The starting design was an 87-residue minibinder against a DUF5753 domain-containing protein from Saccharopolyspora.

Target: MLIPGLLQTSEYATAIVHGTDPDLNLAEVDTLVTARMGRQTLLNRPAAPKLEVLIEQSILERPAGGTGVMFRQLRHLVSATSQDNITLRVVPSAVGVHPGMAGPFVILDFEKHPSLVYLENRGSSAFLEESEHVAAAREALQSLQEVALSVENSVGLVNSIADGLV

Starting design: MEDVFDRFDEALKKFLEEGGKARITVTSKNEEVSVYLEDGYYVLEYKNKRTGKSVKLRIKASDVKDDEENLFQLKYNLQIAAALMPP

This is the structural model for those sequences.
């Protein structure tokens, strides 16, 4: 269960790649991570899609790469939410079992194309493009948003977790 | 070093110049991005060869014939979708 790739720092991404494929050498890891980091700047363009992210609190508490890497990752996540096109809401651990429990739930809203939904669940991932599947995902998102923290309180919780690491 | 999407712009131009019929694939060690025609739609497909994860987006070929920039916008959308997945 991971922070979405569009919102990862290079250090966090490096820890994930190395952890999932420990036989890769440093140059191979750098190549993979550099390619991904270059694509994140696309969110800064004027016509960038709206990114609606729902993430479970436990993902924010699971350190990758150690406490320093995770601290900087969480600070980066907060910084990213300052962009108008990026919305982050956190489902607190007290909610218990819910549809988004296993991973991030992300909707990409494009200006000129149908929306795309990204689901990550227990080591699998899927993109949903068909209108009826996207509609079902939006209903699930609406249900999760009823138990998720507000945007402001989500940022507060992320900062609180980050402060606990230092 | 070289992002497959940076090279893909030239492939898209070539695809359109050649009538939008032949599959064109741009490949690196770990990634692959393709454009092709399927059932009246142009399809752009990204694949991470290391993880086996992929995503594809499609657009009606007629919409691209009306405005070719629509295909490059679809490439932009695909880049963002690809970046959601783990490296």
């Amino acid at each position: 269960m991971l922070i979405p790739g569009l919102l990862q720092t290079s250090e966090y991404a490096t820890a994930i790649v190395h952890g999932t494929d420990p036989d890769l050498n440093l140059a191979e890891v750098d190549t993979l991570v550099t390619a991904r980091m270059g694509r994140q700047t696309l969110l800064n363009r004027p016509a960038a899609p709206k990114l609606e992210v729902l993430i479970e609190q436990s993902i924010l508490e699971r350190p990758a790469g150690g406490t320093g890497v995770m601290f900087r990752q969480l600070r980066h996540l907060v910084s990213a939410t300052s962009q108008d096109n990026i919305t982050l809401r956190v489902v607190p651990s007290a909610v218990g079992v819910h549809p988004g429990m296993a991973g991030p739930f992300v909707i990409l809203d494009f200006e000129k194309h149908p929306s795309l939904v990204y689901l990550e669940n227990r080591g699998s991932s899927a993109f949903l493009e068909e209108s009826e599947h996207v509609a079902a995902a939006r209903e699930a998102l609406q249900s999760l948003q009823e138990v998720a923290l507000s945007v402001e309180n989500s940022v507060g919780l992320v900062n609180s977790i980050a402060d606990g690491l230092v | 070093m070289e992002d497959v999407f940076d090279r893909f712009d030239e492939a898209l131009k070539k695809f359109l110049e050649e009538g939008g019929k032949a599959r064109i694939t741009v490949t690196s060690k770990n990634e692959e991005v393709s454009v092709y025609l399927e059932d009246g739609y142009y399809v752009l497909e990204y694949k991470n060869k290391r993880t086996g994860k992929s995503v594809k987006l499609r657009i009606k070929a007629s919409d691209v014939k009306d405005d070719e920039e629509n295909l490059f916008q679809l490439k932009y959308n695909l880049q963002i979708a690809a970046a959601l997945m783990p490296p």

The binder's third helix laid I80 and L84 into a hydrophobic patch that included target L6, L42, V106, L108 and Y118. Beside it, binder V55 and L57 covered target F127 and L116, while binder D3, F5 and E31 gathered around target R39. All structures and effects on binding here are a prediction model's presumably reasonable guesses, not measurements.

## Candidate 1

F5W enlarged a first-helix ring that rested on target R39. Relative to the starting design, the first reference, predicted affinity was neither raised nor lowered, and the mutation was dropped. W5 still lay against that arginine, suggesting that either ring could serve.

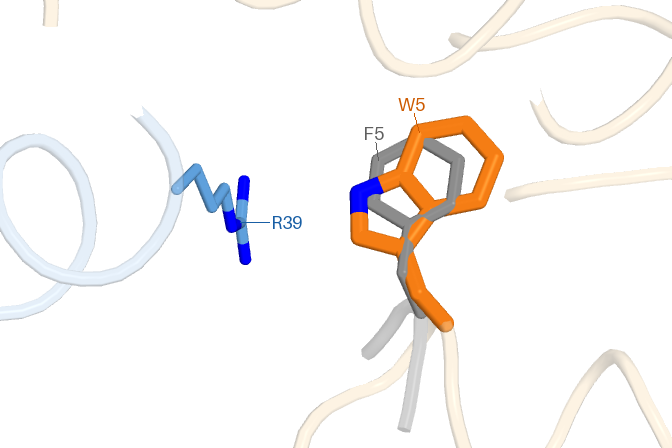
F5W beside target R39, with the old side chain gray, the new one orange and target residues blue. Dashes in these pictures mark polar contacts in a single prediction; only those that persist from model to model count as bonds in the text.

## Candidate 2

E31K reversed a charge paired with target R36 and R39, and L84K replaced a leucine in the hydrophobic patch. When both entered the reference, predicted binding was greatly weakened. The binder could no longer be placed reliably. Repulsion from the arginines and burial of a charge were both plausible causes.

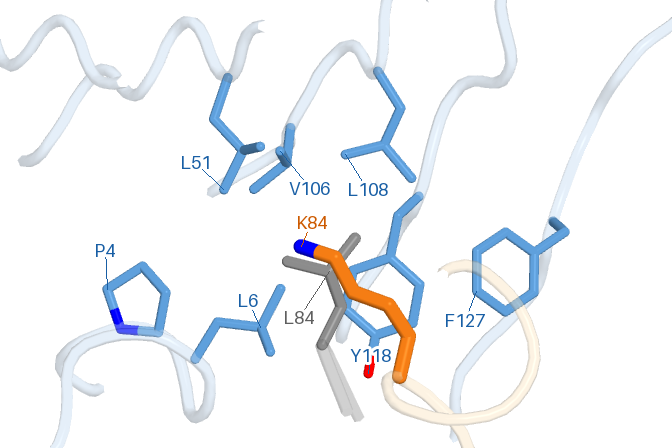
L84K among target L6, V106, L108, Y118 and F127.

## Candidate 3

V55K and L57K changed the strand residues covering target F127 and L116, while Q73E and L74F changed helix residues by target H113. Afterward, the binder showed a large loss in predicted affinity. Both lysines paired with target E129, but backbone hydrogen bonds to target G5 and L6 disappeared. The salt bridges may have been poor compensation for a less well seated helix.

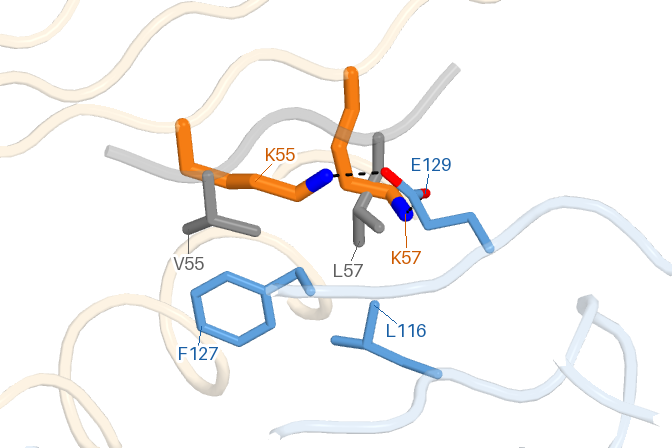
L57K and V55K with target L116, F127 and E129.

## Candidate 4

K53E reversed a fourth-strand charge that only grazed target G123, S124 and S125. With it in place, the binder was predicted to outbind the reference, and took over that role. E53 formed a hydrogen bond to target S125, which probably outweighed the loss of one between binder Y46 and target R36.

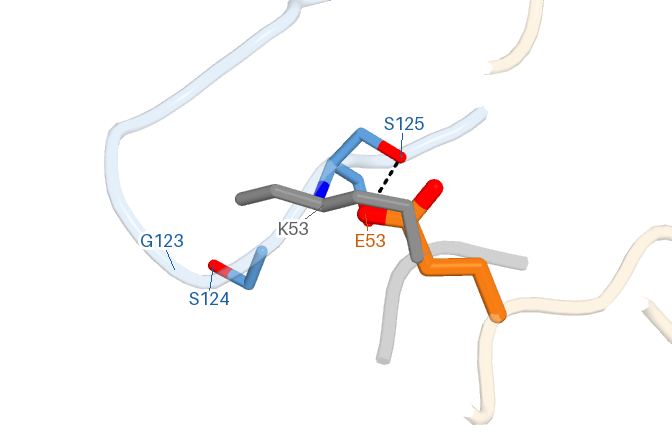
K53E beside target G123, S124 and S125.

## Candidate 5

This candidate combined R50E, R58Y, A83G and L84F. The old residues touched target L32, E129, R39 and the hydrophobic patch, respectively. Relative to the reference, predicted affinity was lowered. F84 stayed in the patch, but E50 lost steady contact, Y58 gave up a salt bridge, and G83 hardly reached the target. Any of those losses could have contributed.

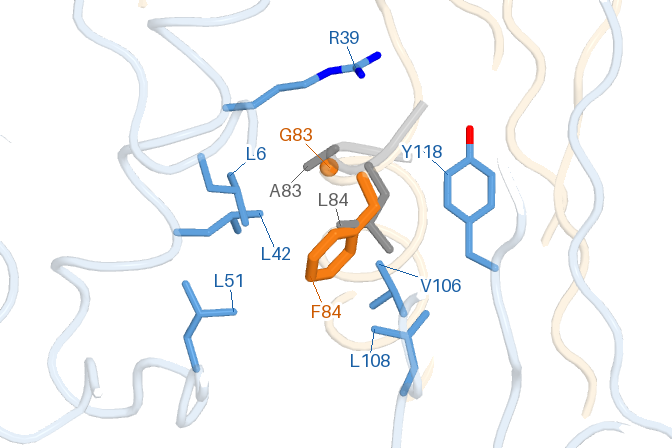
L84F and A83G with target L6, R39, V106, L108 and Y118.

## Candidate 6

D9E and Q73E changed residues with no lasting target contact, while A82S and A83V changed two alanines at target R39. After these mutations, the binder showed a gain in predicted affinity and became the reference.

V83 fitted against target G5, L6, R36 and R39, S82 hydrogen-bonded to target R39, and E73 paired with target R45. E9 remained uninvolved. Fuller packing and complementary polar contacts probably helped, though no single mutation could be credited.

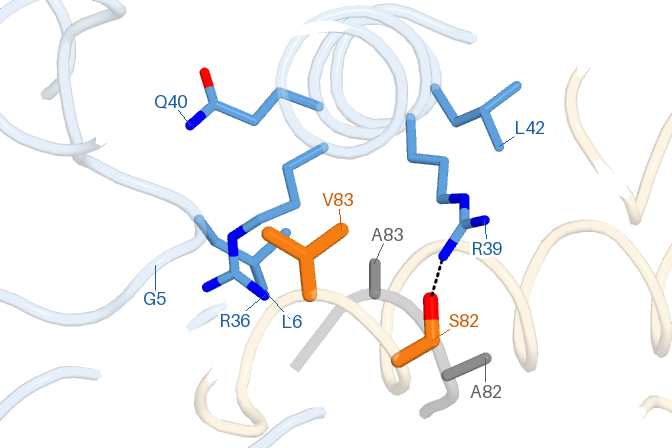
A83V and A82S with target G5, L6, R36 and R39.

## Candidate 7

V55F, L74V, Q79R and A81G came together. V55 had covered target L116 and F127, which A81 only brushed. L74 had met target H113, and Q79 target R39 and L42. When the four were introduced, predicted binding was sharply weakened. The binder docked differently, with R79 paired to target E52 and D109. These contacts likely reflected the loss of the original fit.

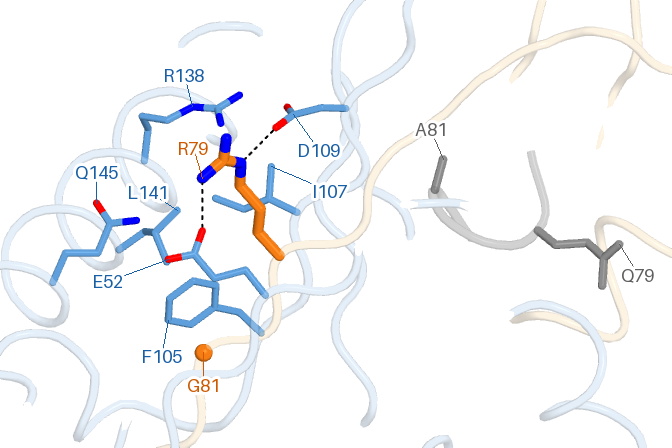
Q79R and A81G near target E52, F105, I107 and D109, with the old binder laid onto the new pose.

## Candidate 8

F5L, E73I, Y76F and V83Y altered the ring on target R39, the salt bridge to target R45, the ring on target L42 and R45, and the valine by target G5 and L6. With them in place, the modelled binder fell far short of the reference. It shifted, the salt bridge vanished, and Y83 lay on target R39 and L42. Tyrosine may have been too large for the valine's niche.

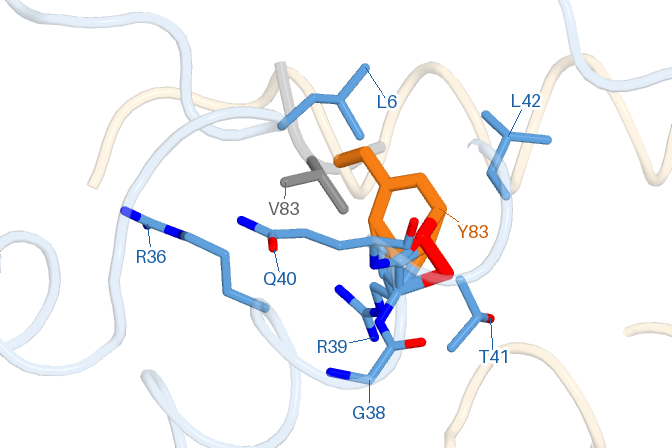
V83Y with target L6, R36, R39 and L42.

## Candidate 9

F5W and L74I changed residues resting on target R39 and H113, respectively. Relative to the reference, computed affinity was greatly lowered. W5 lost steady contact, I74 moved to target K112, and salt bridges to target R39 and E28 broke. The earlier tolerance of F5W cast suspicion on isoleucine, whose branching suits a helix less well, but that test had used a different reference.

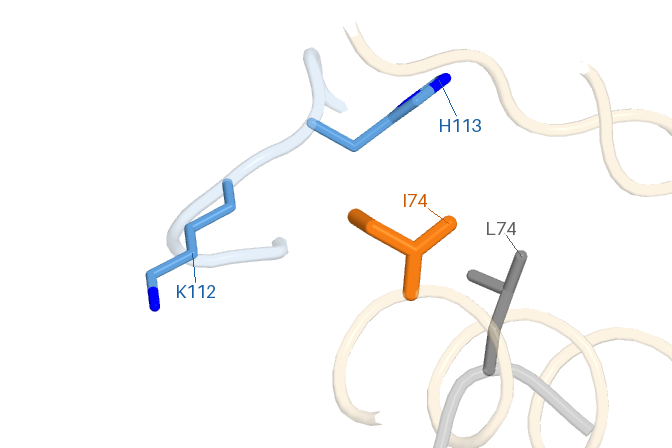
L74I beside target K112 and H113.

## Candidate 10

N30F replaced a loop residue on target L32, and Y46F removed a hydroxyl from a strand residue skimming target R39. When both were introduced, predicted binding was improved, giving a new reference. F30 spread across target L24, E28 and L32, while F46 remained marginal. The wider nonpolar contact seemed the likelier cause, although neither mutation was tested alone.

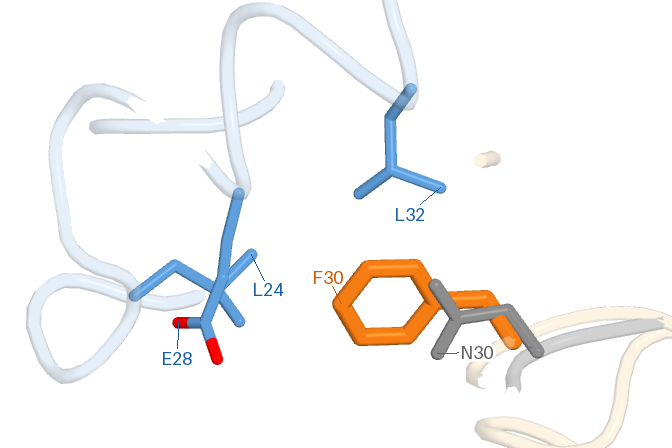
N30F with target L24, E28 and L32.

## Candidate 11

K56R exchanged basic residues at a strand position in faint contact with target E129. Afterward, the binder showed parity with the reference in predicted affinity, and K56 was retained. Arginine engaged that glutamate no more closely, which probably explained the indifference.

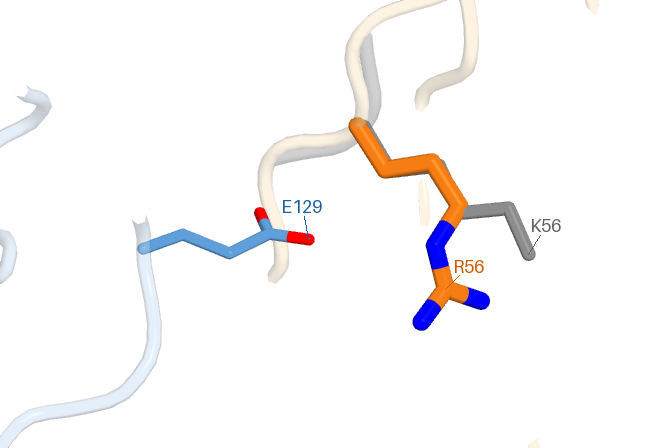
K56R near target E129.

## Candidate 12

L84M replaced the leucine lying against target L6, V106, L108, Y118 and F127. With it in place, the binder was predicted to match the reference, which stayed unchanged. Methionine reached the same residues, presumably because its flexible, nonpolar chain could adapt to the leucine's space.

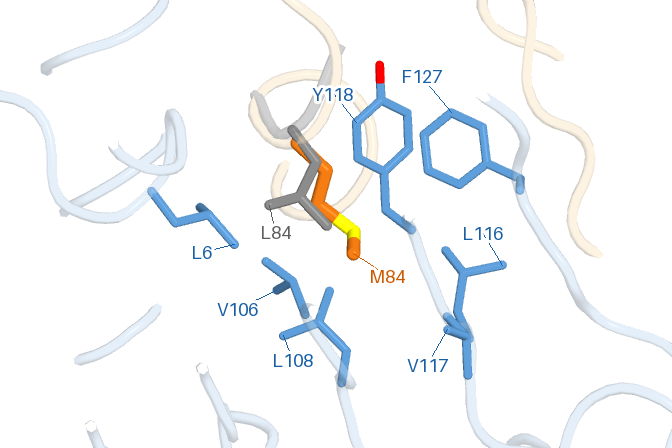
L84M among target L6, V106, L108, Y118 and F127.

## Candidate 13

K29R changed a lysine paired with target E28, and A81R an alanine just reaching target L108, L116 and F127. Relative to the reference, predicted affinity was much lower. The binder adopted another pose, with R81 at target E52 and D109 and R29 at target D21. A long, charged side chain probably could not fit the alanine's hydrophobic surroundings.

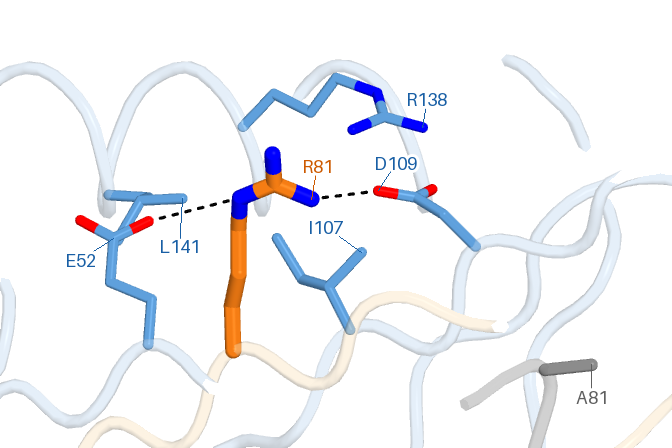
A81R near target E52, I107 and D109, with the old binder laid onto the new pose.

## Candidate 14

R58Y and E73W replaced the salt-bridge partners of target E129 and R45, while A81M and M85L changed residues by target F127. When these entered the reference, predicted binding was weakened. W73 found target F110 and H113, and M81 found target L116, but both salt bridges were gone and L85 left target F127. The added packing apparently did not repay those losses.

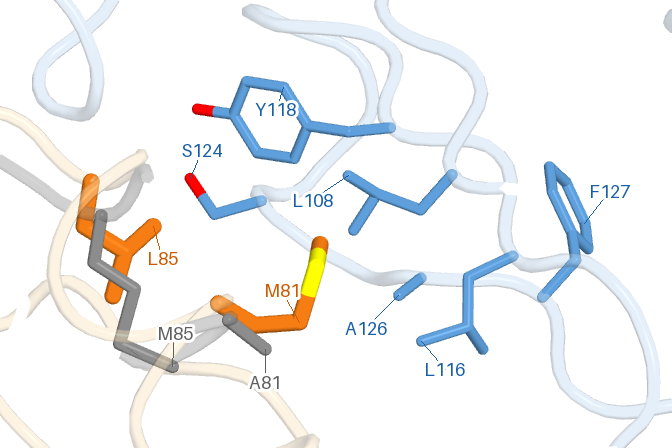
M85L and A81M with target L108, L116, Y118 and F127.

## Candidate 15

K29L and F30W altered the loop on target E28, E73D shortened the partner of target R45, and L84F enlarged the leucine in the patch. After them, the binder showed a steep loss in computed affinity. The salt bridges from positions 29 and 73 disappeared, W30 missed target L24, and F84 no longer covered target Y118 or F127. Binder I80 also lost much of its packing, perhaps because F84 crowded the helix.

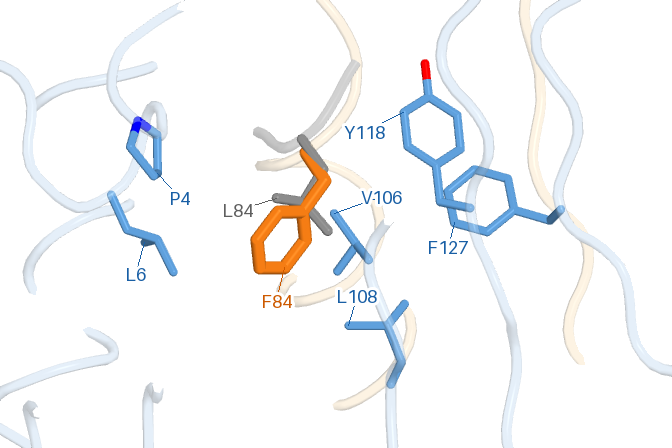
L84F among target L6, V106, L108, Y118 and F127.

## Candidate 16

Q79L replaced a helix glutamine lying on target R39 and L42. With this mutation alone, the binder was predicted to underperform the reference by a wide margin. L79 kept both neighbors, so its own contacts did not explain the result. Elsewhere, binder E73 lost target R45 and binder I80 lost target L6, suggesting a disturbance along the helix.

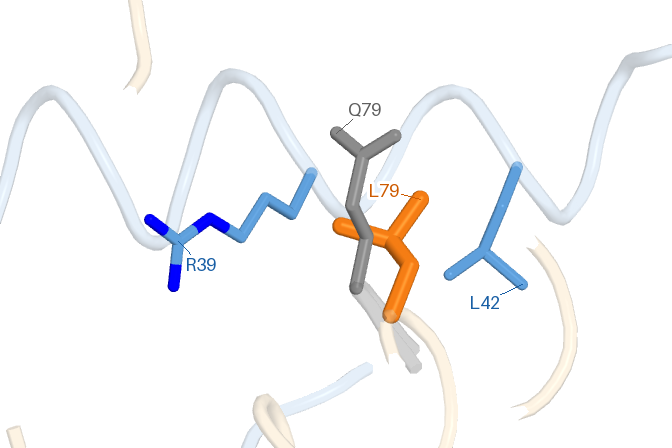
Q79L beside target R39 and L42.

## Candidate 17

This candidate combined M1D, Y76M, S82A and M85L. M1 had grazed target T31, Y76 had covered target L42 and R45, S82 had bonded to target R39, and M85 had met target R36 and F127. Predicted affinity was neither raised nor lowered, and the reference stood. M76 kept only target R45 and A82 lost the hydrogen bond, but L85 preserved its contacts. Binder E73 switched to target K112, possibly cushioning the changes.

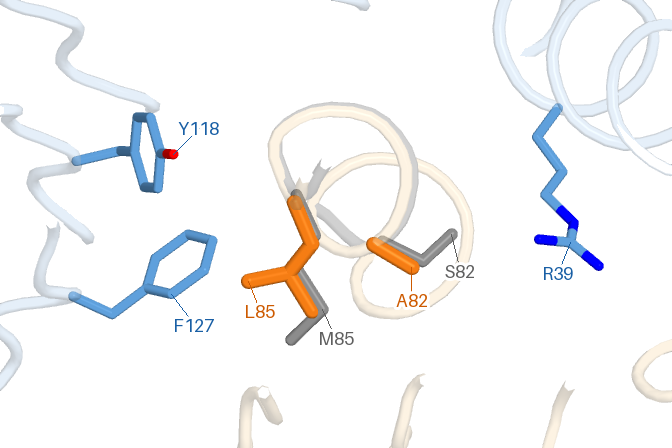
M85L and S82A with target R39, Y118 and F127.

## Candidate 18

V4A trimmed a residue just reaching target R39, E53R and R58S replaced the partners of target S125 and E129, and V83F enlarged the valine by target G5 and L6. When all were introduced, predicted binding was severely weakened. R53 paired with target E120, but S58 lacked the old salt bridge and F83 no longer nestled against target G5. Excess bulk at position 83 was again a plausible contributor.

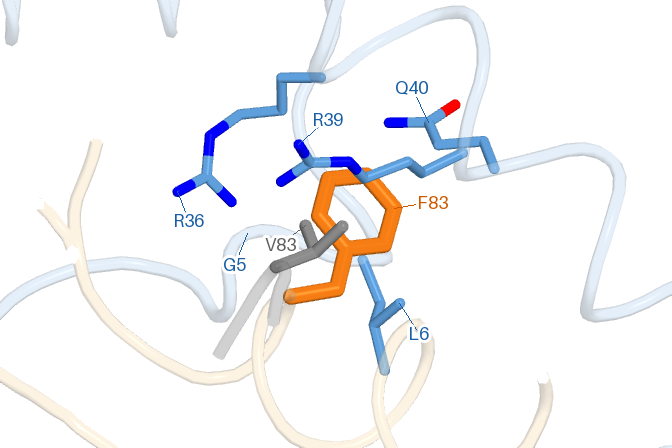
V83F with target G5, L6, R36 and R39.

## The final design and what the predictions favored

The best design was candidate 10, predicted to bind far better than the start, with a confidently modelled interface. It carried D9E, N30F, Y46F, K53E, Q73E, A82S and A83V.

Final design: MEDVFDRFEEALKKFLEEGGKARITVTSKFEEVSVYLEDGYYVLEFKNKRTGESVKLRIKASDVKDDEENLFELKYNLQIASVLMPP

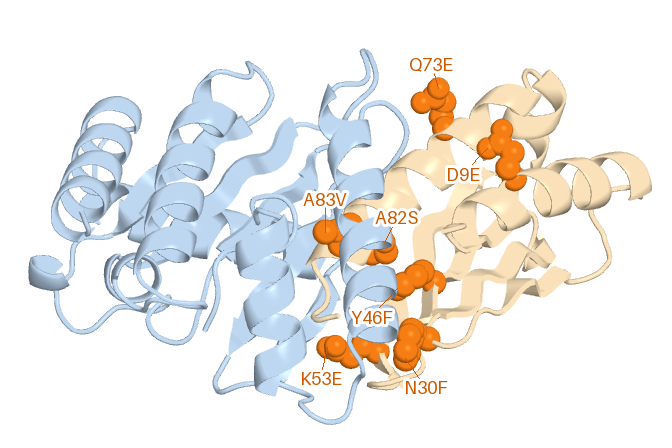
The final complex, with the target pale blue, the binder pale orange and side chains that differ from the start as orange spheres.

The predictions favored a helix with closely fitted nonpolar side chains on the target's hydrophobic patch: isoleucine at binder position 80, valine at 83, and leucine or methionine at 84. Binder V55, L57 and L74 extended this surface, and F30 added a loop contact on target L24 and L32.

Around that core, they favored complementary polar groups: binder D3 and E31 at target R39, binder E73 at target R45, and binder K29, R50 and R58 at target E28, D21 and E129. Single mutations directly supported glutamate over lysine at 53 and glutamine over leucine at 79.

The changes to avoid, judged only from combined mutations, were positive charges at 31, 55, 57, 81 or 84, aromatic rings at 83 or 84, glycine within the binding helix, and replacements of L74. New salt bridges did not rescue predicted binding when the helix lost its seat.